Designing a minibinder for a molybdopterin-binding oxidoreductase domain

The binder covers a patch of strands and neighbouring loops, with both aromatic and charged side chains, on an oxidoreductase molybdopterin-binding domain-containing protein from Gammaproteobacteria. All structures and effects on binding described here come from computation, not experiment.

Target sequence: MRSAYIPGLASGLLMLSLFFGAQAAELRPSDASPSSDTTPVLTIRDHGERQRLSLADIEAAGLYESRFRHFEGPEGRFLGVRLTSLLDEHDISGFQRVRLVAEDGYTVFLNPDELRQKAYLLVTRLDGEPIPRDAFGPLMLVVPEDAEAVMDGHPSMTQWIWGIVELQAL

Starting minibinder, 86 residues: MEKIRNFLEERYSEELVELLMDLLKNRGNFEDQEEIEKPIKKAMELFKENGGDVEEIKEYAKELSGDEKNKETVSDLKYLLRIFAR

This is the structural model for those sequences.
């Protein structure tokens, strides 16, 4: 609903711009075609084994999408795979935690309980396009169900890592 | 290295500077989430207490961008910005 009426309040131009604030994001299966890009972008390490995955390899785990505004500014259609689906597709199980590392060394850990409690989306594309490495690329981790709440600062955005280049099962 | 320490020392308490330099030194080498969360939480508290302004860090990173000899310092500054993103 319109939150303000032009006749009863100040500038209507200001009120129109405010309506596009962050909203709770729905995560749904995507109709997008999986990427055919075979350029390696993610290193996976598990039990001393190392493999490198391309966007094509990652997106084969099943595409989901969500529309929201990221607290760092990007807004649009975030396309990716569920992190749990990626792990399952590559037979990664029995871990106590997953370590994600960004190109600049920023690091987060997720345990199996956290992965089960919320939908962690490993984002490969924004508005249909791969994410540039000199911005937030190659990969971002987001939690669409928390997108509105993190804009208000209520759950920590510490797990919202971007620039991801490495995943390690530990 | 020296550039980022000088930038921080000009603006923040000795306690905050050393904590941030330790985070930069050990990035990528942490073994669990608690090792990351404790110093980050402390750094955020100190930053707020010091009246810290993320825009100063953003402006410095922007100023250094575009010159390849500053690539490591810009990466360091971007890492710090992730810590203070709220």
């Amino acid at each position: 609903m319109r939150s303000a009426y032009i006749p009863g309040l100040a500038s209507g131009l200001l009120m129109l711009s405010l309506f596009f604030g962050a909203q709770a994001a729905e995560l749904r299966p995507s109709d997008a075609s999986p990427s055919s890009d075979t350029t390696p972008v993610l290193t996976i390490r598990d039990h001393g084994e190392r493999q490198r995955l391309s966007l094509a390899d990652i997106e084969a785990a099943g595409l989901y999408e969500s529309r929201f505004r990221h607290f760092e500014g990007p807004e649009g259609r975030f396309l990716g795979v569920r992190l749990t689906s990626l792990l399952d597709e590559h037979d990664i199980s029995g871990f106590q935690r997953v370590r994600l590392v960004a190109e600049d060394g920023y690091t987060v850990f997720l345990n199996p309980d956290e992965l089960r409690q919320k939908a962690y989306l490993l984002v490969t594309r924004l508005d249909g396009e791969p994410i540039p490495r000199d911005a937030f690329g190659p990969l971002m981790l987001v939690v669409p169900e928390d997108a509105e709440a993190v804009m208000d600062g209520h759950p920590s955005m510490t797990q919202w890592i971007w620039g991801i280049v490495e995943l390690q099962a530990l | 290295m020296e550039k980022i320490r000088n930038f921080l020392e000009e603006r923040y308490s000795e306690e905050l500077v050393e904590l941030l330099m330790d985070l930069l030194k050990n990035r990528g080498n942490f073994e669990d989430q608690e090792e990351i969360e404790k110093p980050i939480k402390k750094a955020m508290e100190l930053f707020k207490e010091n009246g810290g302004d993320v825009e100063e860090i953003k402006e410095y990173a922007k100023e250094l961008s575009g010159d390849e000899k500053n690539k490591e310092t810009v990466s360091d500054l971007k890492y710090l910005l992730r810590i203070f993103a709220r």

The target's strands contribute R97, R99 and the stretch from G105 to F109, while its loops contribute E72, E103, D104, M157 and W162, among others. Every change is made in the binder and judged against the incumbent, the best design so far.

Design 1. Does D32G+Q33Y+E37K improve binding? Q33, in helix 3, rests against target F109 and hydrogen-bonds to its backbone. D32 only grazes target R97 and F109, and E37 grazes target T158. Prediction: No, a large regression, with no reliable binding pose. Tyrosine may be unable to reproduce the glutamine's backbone bond, though any of the three changes could be responsible.

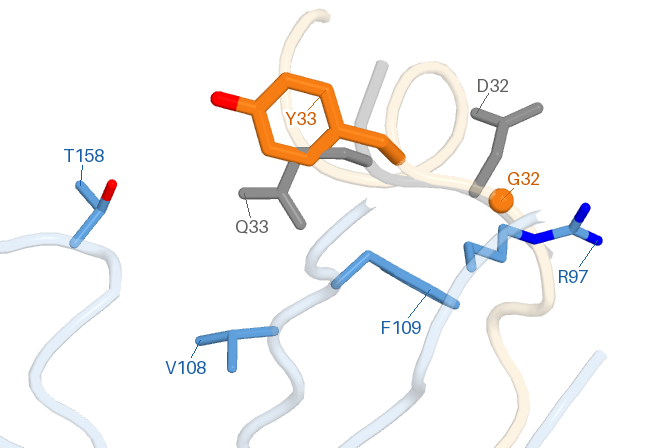
Q33Y and D32G near target R97, V108, F109 and T158, with old side chains gray, new ones orange and target residues blue. Only one of the repeated predictions is pictured each time, with dashes for its possible hydrogen bonds; the description keeps to bonds found in a majority of the models.

Design 2. Could E37A+Y79F weaken the interaction? E37 makes glancing contact with target T158, and Y79, in helix 5, lies against target G105 and Y106. Prediction: Yes, it likely weakens it greatly. F79 keeps both contacts, A37 has no lasting one, and binder I40 now reaches target Y106. These contacts do not explain so large a loss.

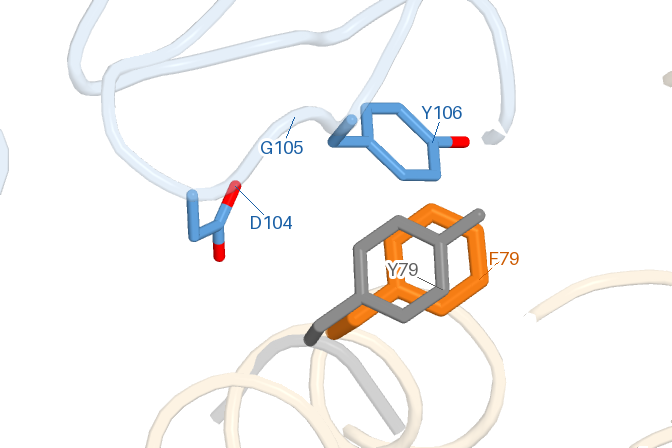
Y79F beside target D104, G105 and Y106.

Design 3. Is I36T+E37P likely to strengthen binding? Both positions are in helix 3, where I36 sits against target T107 and E37 skims target T158. Prediction: No, it probably weakens it sharply. The model finds no convincing placement. Threonine offers less nonpolar surface and proline interrupts helical hydrogen bonding, so either could unsettle this helix.

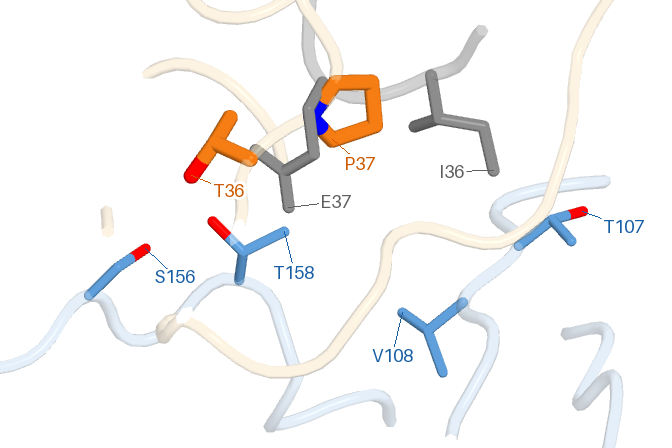
I36T and E37P overlaid on the earlier pose, near target T107, V108, S156 and T158.

Design 4. Does D32F+K78Y represent an improvement? Loop residue D32 brushes target R97 and F109, and K78, in helix 5, brushes target D104. Prediction: No, a large regression, and the pose becomes uncertain. Each change puts a bulky ring in place of a charge that complements a nearby target residue, which may cost more than these light contacts suggest.

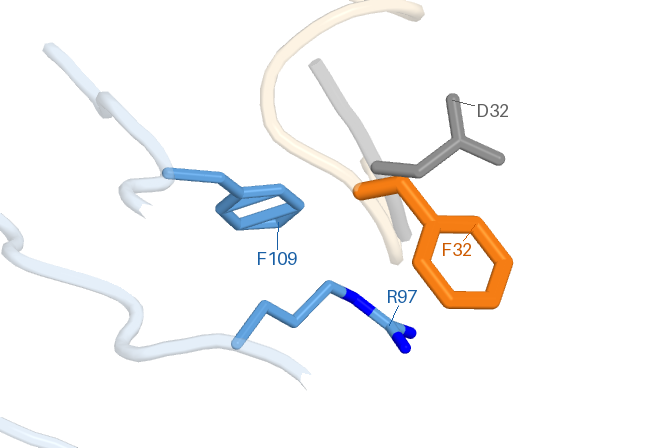
D32F overlaid on the earlier pose, near target R97 and F109.

Design 5. Could R27K+I83V weaken the interaction? Loop residue R27 leans on target G105, while I83, in helix 5, has no consistent target contact. Prediction: Unlikely; it should strengthen it, and this design becomes the incumbent. K27 hydrogen-bonds to the backbone of target D104, and V83 lightly touches target Y106. Binder Q33, I40 and R86 gain contacts with target Q159, Y106 and T158, respectively, although binder G28 loses its backbone bond to target G105. The binder seems to settle differently, and the credit cannot be divided between the changes.

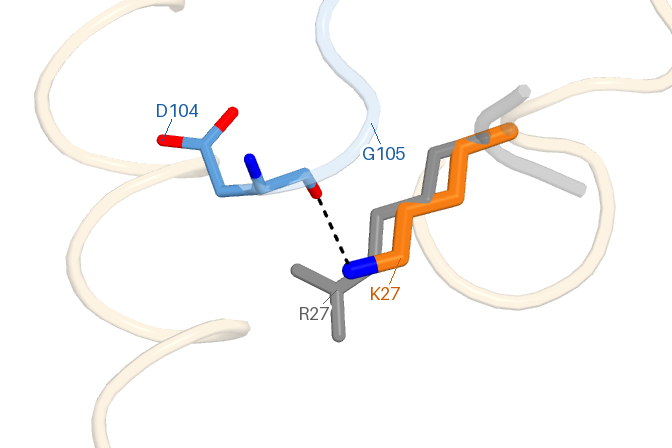
R27K beside target D104 and G105.

Design 6. Is F30N+E31M likely to strengthen binding? In the loop before helix 3, F30 just reaches target F109, and E31 forms a backbone hydrogen bond with target R97. Prediction: No, it probably weakens it severely. No dependable pose emerges. Losing the aromatic ring may reshape the loop, and losing the negative charge may remove an attraction to R97.

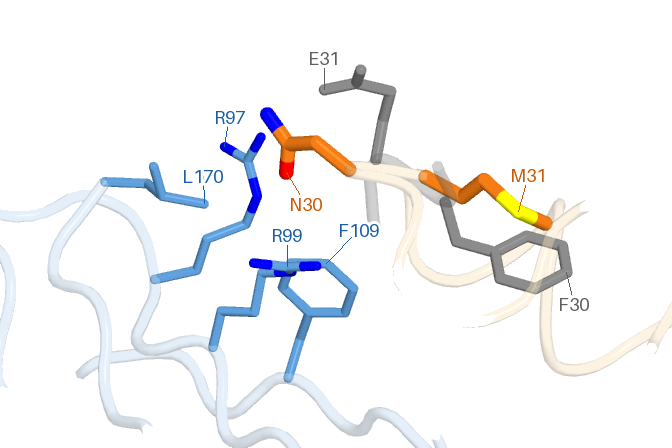
E31M and F30N overlaid on the earlier pose, near target R97, R99, F109 and L170.

Design 7. Does Y79R+A85V improve binding? Y79 now covers target D104, G105 and Y106. A85, also in helix 5, lightly touches target F71, E72, M157 and W162. Prediction: No, a large regression, without a credible pose. Arginine may be a poor substitute for the flat ring, or branched valine may crowd the space around alanine.

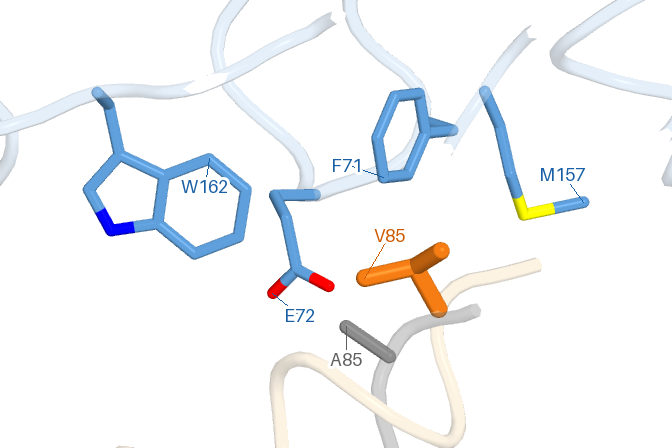
A85V among target F71, E72, M157 and W162.

Design 8. Could K27Y+I36A weaken the interaction? K27 donates a hydrogen bond to the backbone of target D104, and I36 nestles against target T107 and F109. Prediction: Yes, it likely weakens it substantially. Y27 rests on target G105 without that bond, A36 hardly reaches its two neighbours, and binder R86 loses a bond to the backbone of target M157. Binder F30 gains contact with target F109 and binder E37 bonds to target S156, but these apparently cannot offset the losses.

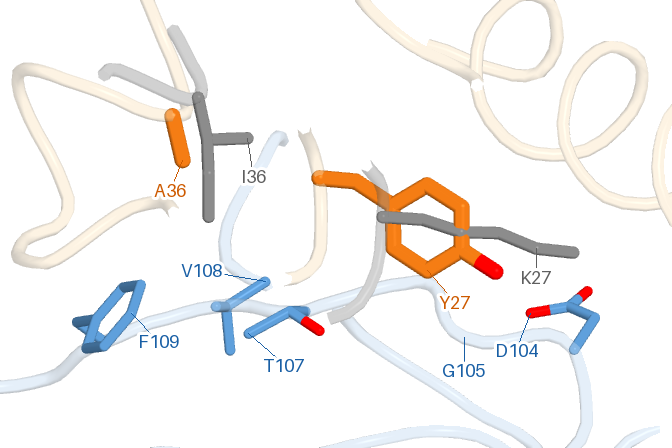
K27Y and I36A near target D104, G105, T107, V108 and F109.

Design 9. Is K27Q+Q33I likely to strengthen binding? K27 bonds to the backbone of target D104. Q33 contacts target V108, F109 and Q159 and bonds to the F109 backbone. Prediction: No, it probably weakens it greatly. The binder cannot be placed with confidence. Isoleucine has no side-chain group for hydrogen bonding, and Q27 lacks lysine's positive charge beside an acidic loop; either may matter.

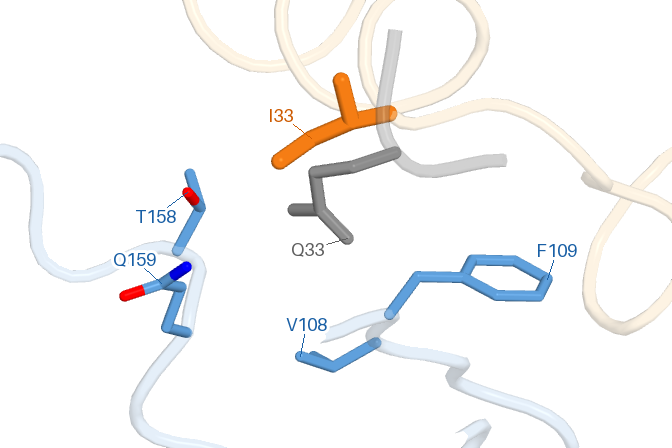
Q33I near target V108, F109, T158 and Q159.

Design 10. Does K27N+Y79N+R86L represent an improvement? K27 bonds to the target's D104 backbone, and Y79 spans target D104 to Y106. Terminal R86 contacts target Y106, M157, T158 and W162, hydrogen-bonding to Y106 and the backbones of M157 and W160. Prediction: No, a large regression, with no trustworthy pose. Leucine cannot supply arginine's side-chain bonds and both asparagines shorten the reach, so several anchors probably give way together.

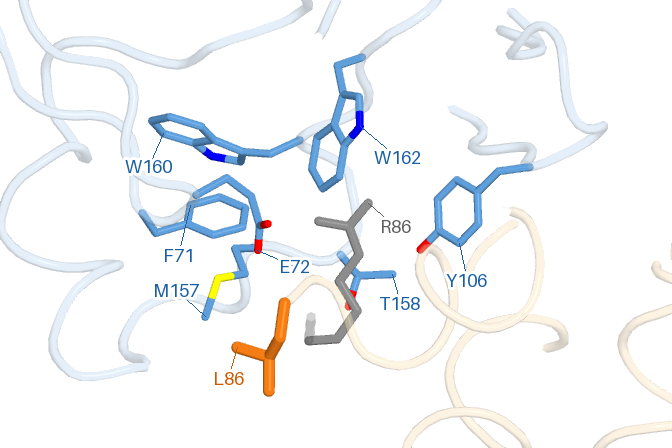
R86L overlaid on the earlier pose, near target Y106, M157, T158, W160 and W162.

Design 11. Could G66D+V83I weaken the interaction? Loop residue G66 has no regular target contact, and V83 grazes target Y106. Prediction: Yes, it likely weakens it. Neither new residue holds a target contact. Binder G28 regains its bond to target G105 and binder F30 gains a backbone bond to target R99, but binder Q33, E37 and I40 lose contacts with target Q159, T158 and Y106, respectively. This partial reversal of design 5 suggests that the smaller valine helps seat the binder, though G66D may also contribute.

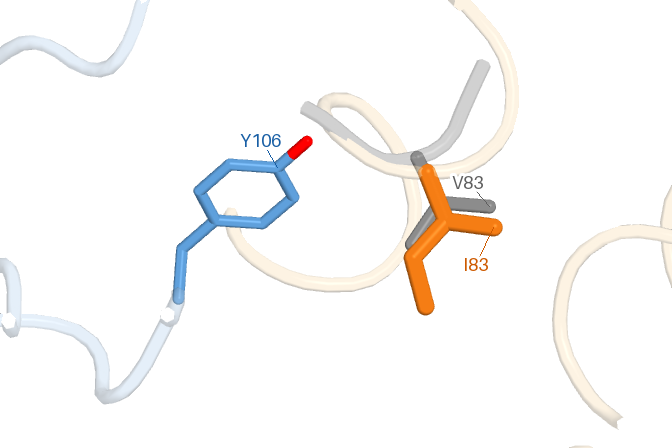
V83I beside target Y106.

Design 12. Is E56A+R82Q likely to strengthen binding? E56, in helix 4, makes no sustained target contact. R82, in helix 5, contacts target D104, Y106 and W162, forming a salt bridge with D104 and a hydrogen bond to the W162 backbone. Prediction: Yes, likely by a large margin, making this the new incumbent. Q82 trades the salt bridge for a hydrogen bond to D104 and keeps the Y106 and W162 interactions. Binder V83 and A85 now pack against target Y106 and W162, respectively, while binder R86 leaves W162. Shorter glutamine may let helix 5 sit closer, although A56, still without target contact, could act indirectly.

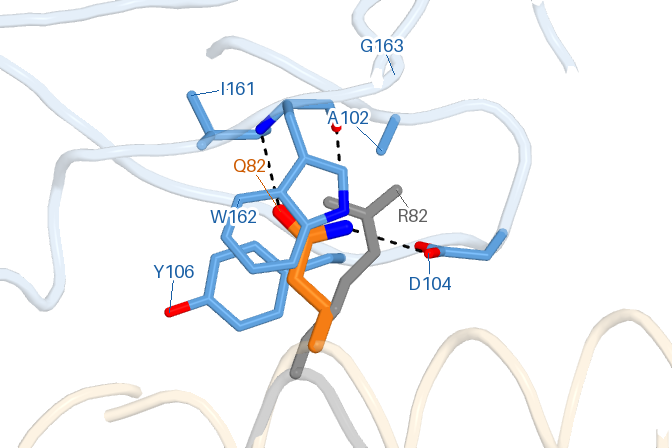
R82Q among target D104, Y106, I161 and W162.

Design 13. Does D32S+A85S improve binding? D32 skims target R97 and F109, while A85 fits against target E72 and W162. Prediction: No; binding is about the same, and the incumbent stays. S85 retains both contacts and S32 still brushes F109. Serine seems small enough for both places, which suggests that the charge at binder position 32 is dispensable.

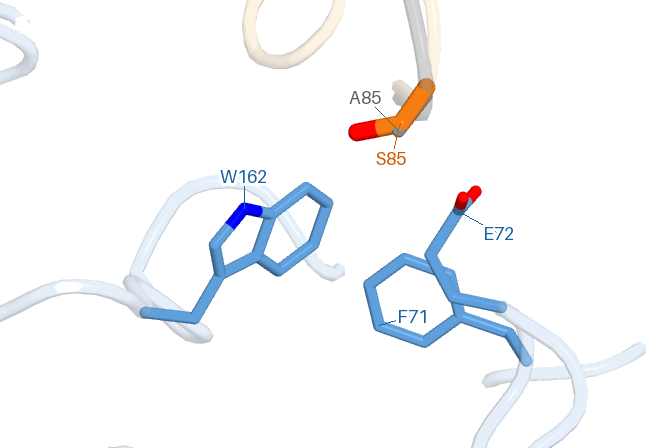
A85S near target F71, E72 and W162.

Design 14. Could Y79S+A85L weaken the interaction? Y79 lies across target D104, G105 and Y106, and A85 meets target E72 and W162. Prediction: Yes, it likely weakens it greatly. No reliable pose is found. Serine gives up the ring's broad surface, and leucine may overfill a space that accepts alanine or serine. As in design 7, the two effects cannot be separated.

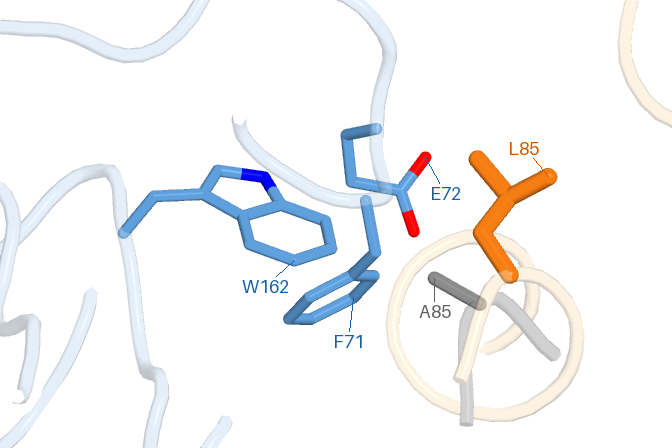
A85L near target F71, E72 and W162.

Design 15. Is G28L+I40H+S75L likely to strengthen binding? Loop residue G28 makes a backbone hydrogen bond with target R99, and I40, in helix 3, contacts target Y106. S75, in helix 5, only grazes target E103 and D104. Prediction: Yes, likely, and this design replaces the incumbent. L28 keeps the R99 bond and adds contact with target G105, H40 stays against Y106, and L75 packs against E103 and D104. The leucines plausibly cover more of the target, though no single change is isolated.

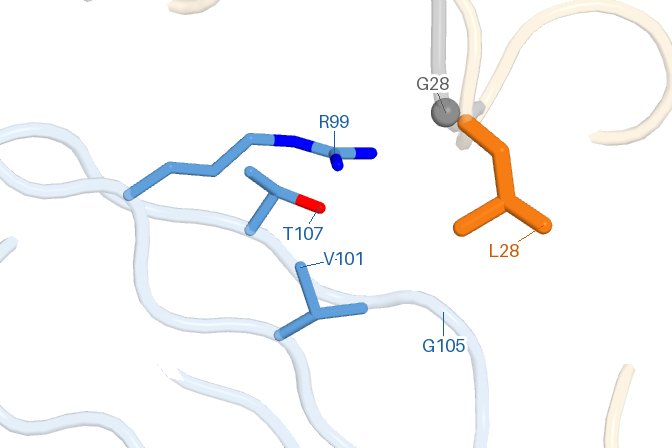
G28L near target R99, V101, G105 and T107.

Design 15 is the best overall, with a confidently modelled interface and far better predicted binding than the start. It carries R27K+G28L+I40H+E56A+S75L+R82Q+I83V.

Final sequence: MEKIRNFLEERYSEELVELLMDLLKNKLNFEDQEEIEKPHKKAMELFKENGGDVEAIKEYAKELSGDEKNKETVLDLKYLLQVFAR

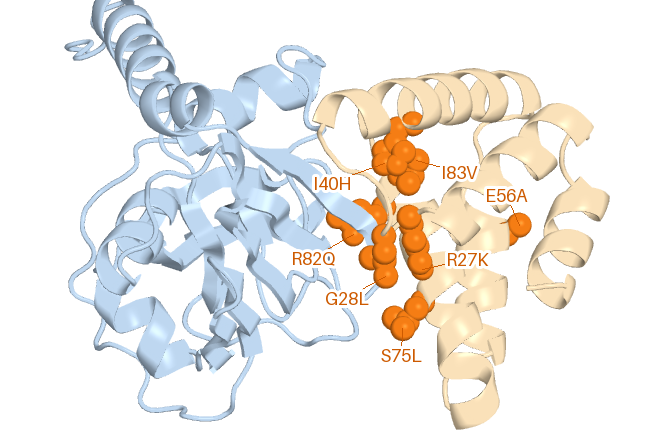
The final complex, with the target pale blue, the binder pale orange and side chains that differ from the start as orange spheres.

The predictions favor a binder that closely covers target D104, G105 and Y106 and extends to F109 on one side and W162 on the other. In the binder's helix 5, that means tyrosine at 79 across the central patch, neutral glutamine at 82 bonding to target D104 and the W162 backbone, compact valine at 83, and alanine or serine at 85. Binder R86 follows with hydrogen bonds to target Y106 and W160.

Along the target's strands, the predictions favor binder Q33 bonding to the F109 backbone and nonpolar I36 against T107 and F109, with backbone bonds from binder positions 28 and 31 to R99 and R97. Binder K27 supplies a donor for the target's D104 backbone. Leucines at binder positions 28 and 75 add packing, and position 40 accepts isoleucine or histidine.

The modelled losses argue against replacing Y79, removing hydrogen-bonding groups at 33 or 86, shrinking 36, adding bulk at 32 or 85, or putting proline in helix 3. Every design combines changes, so each of these preferences is an inference.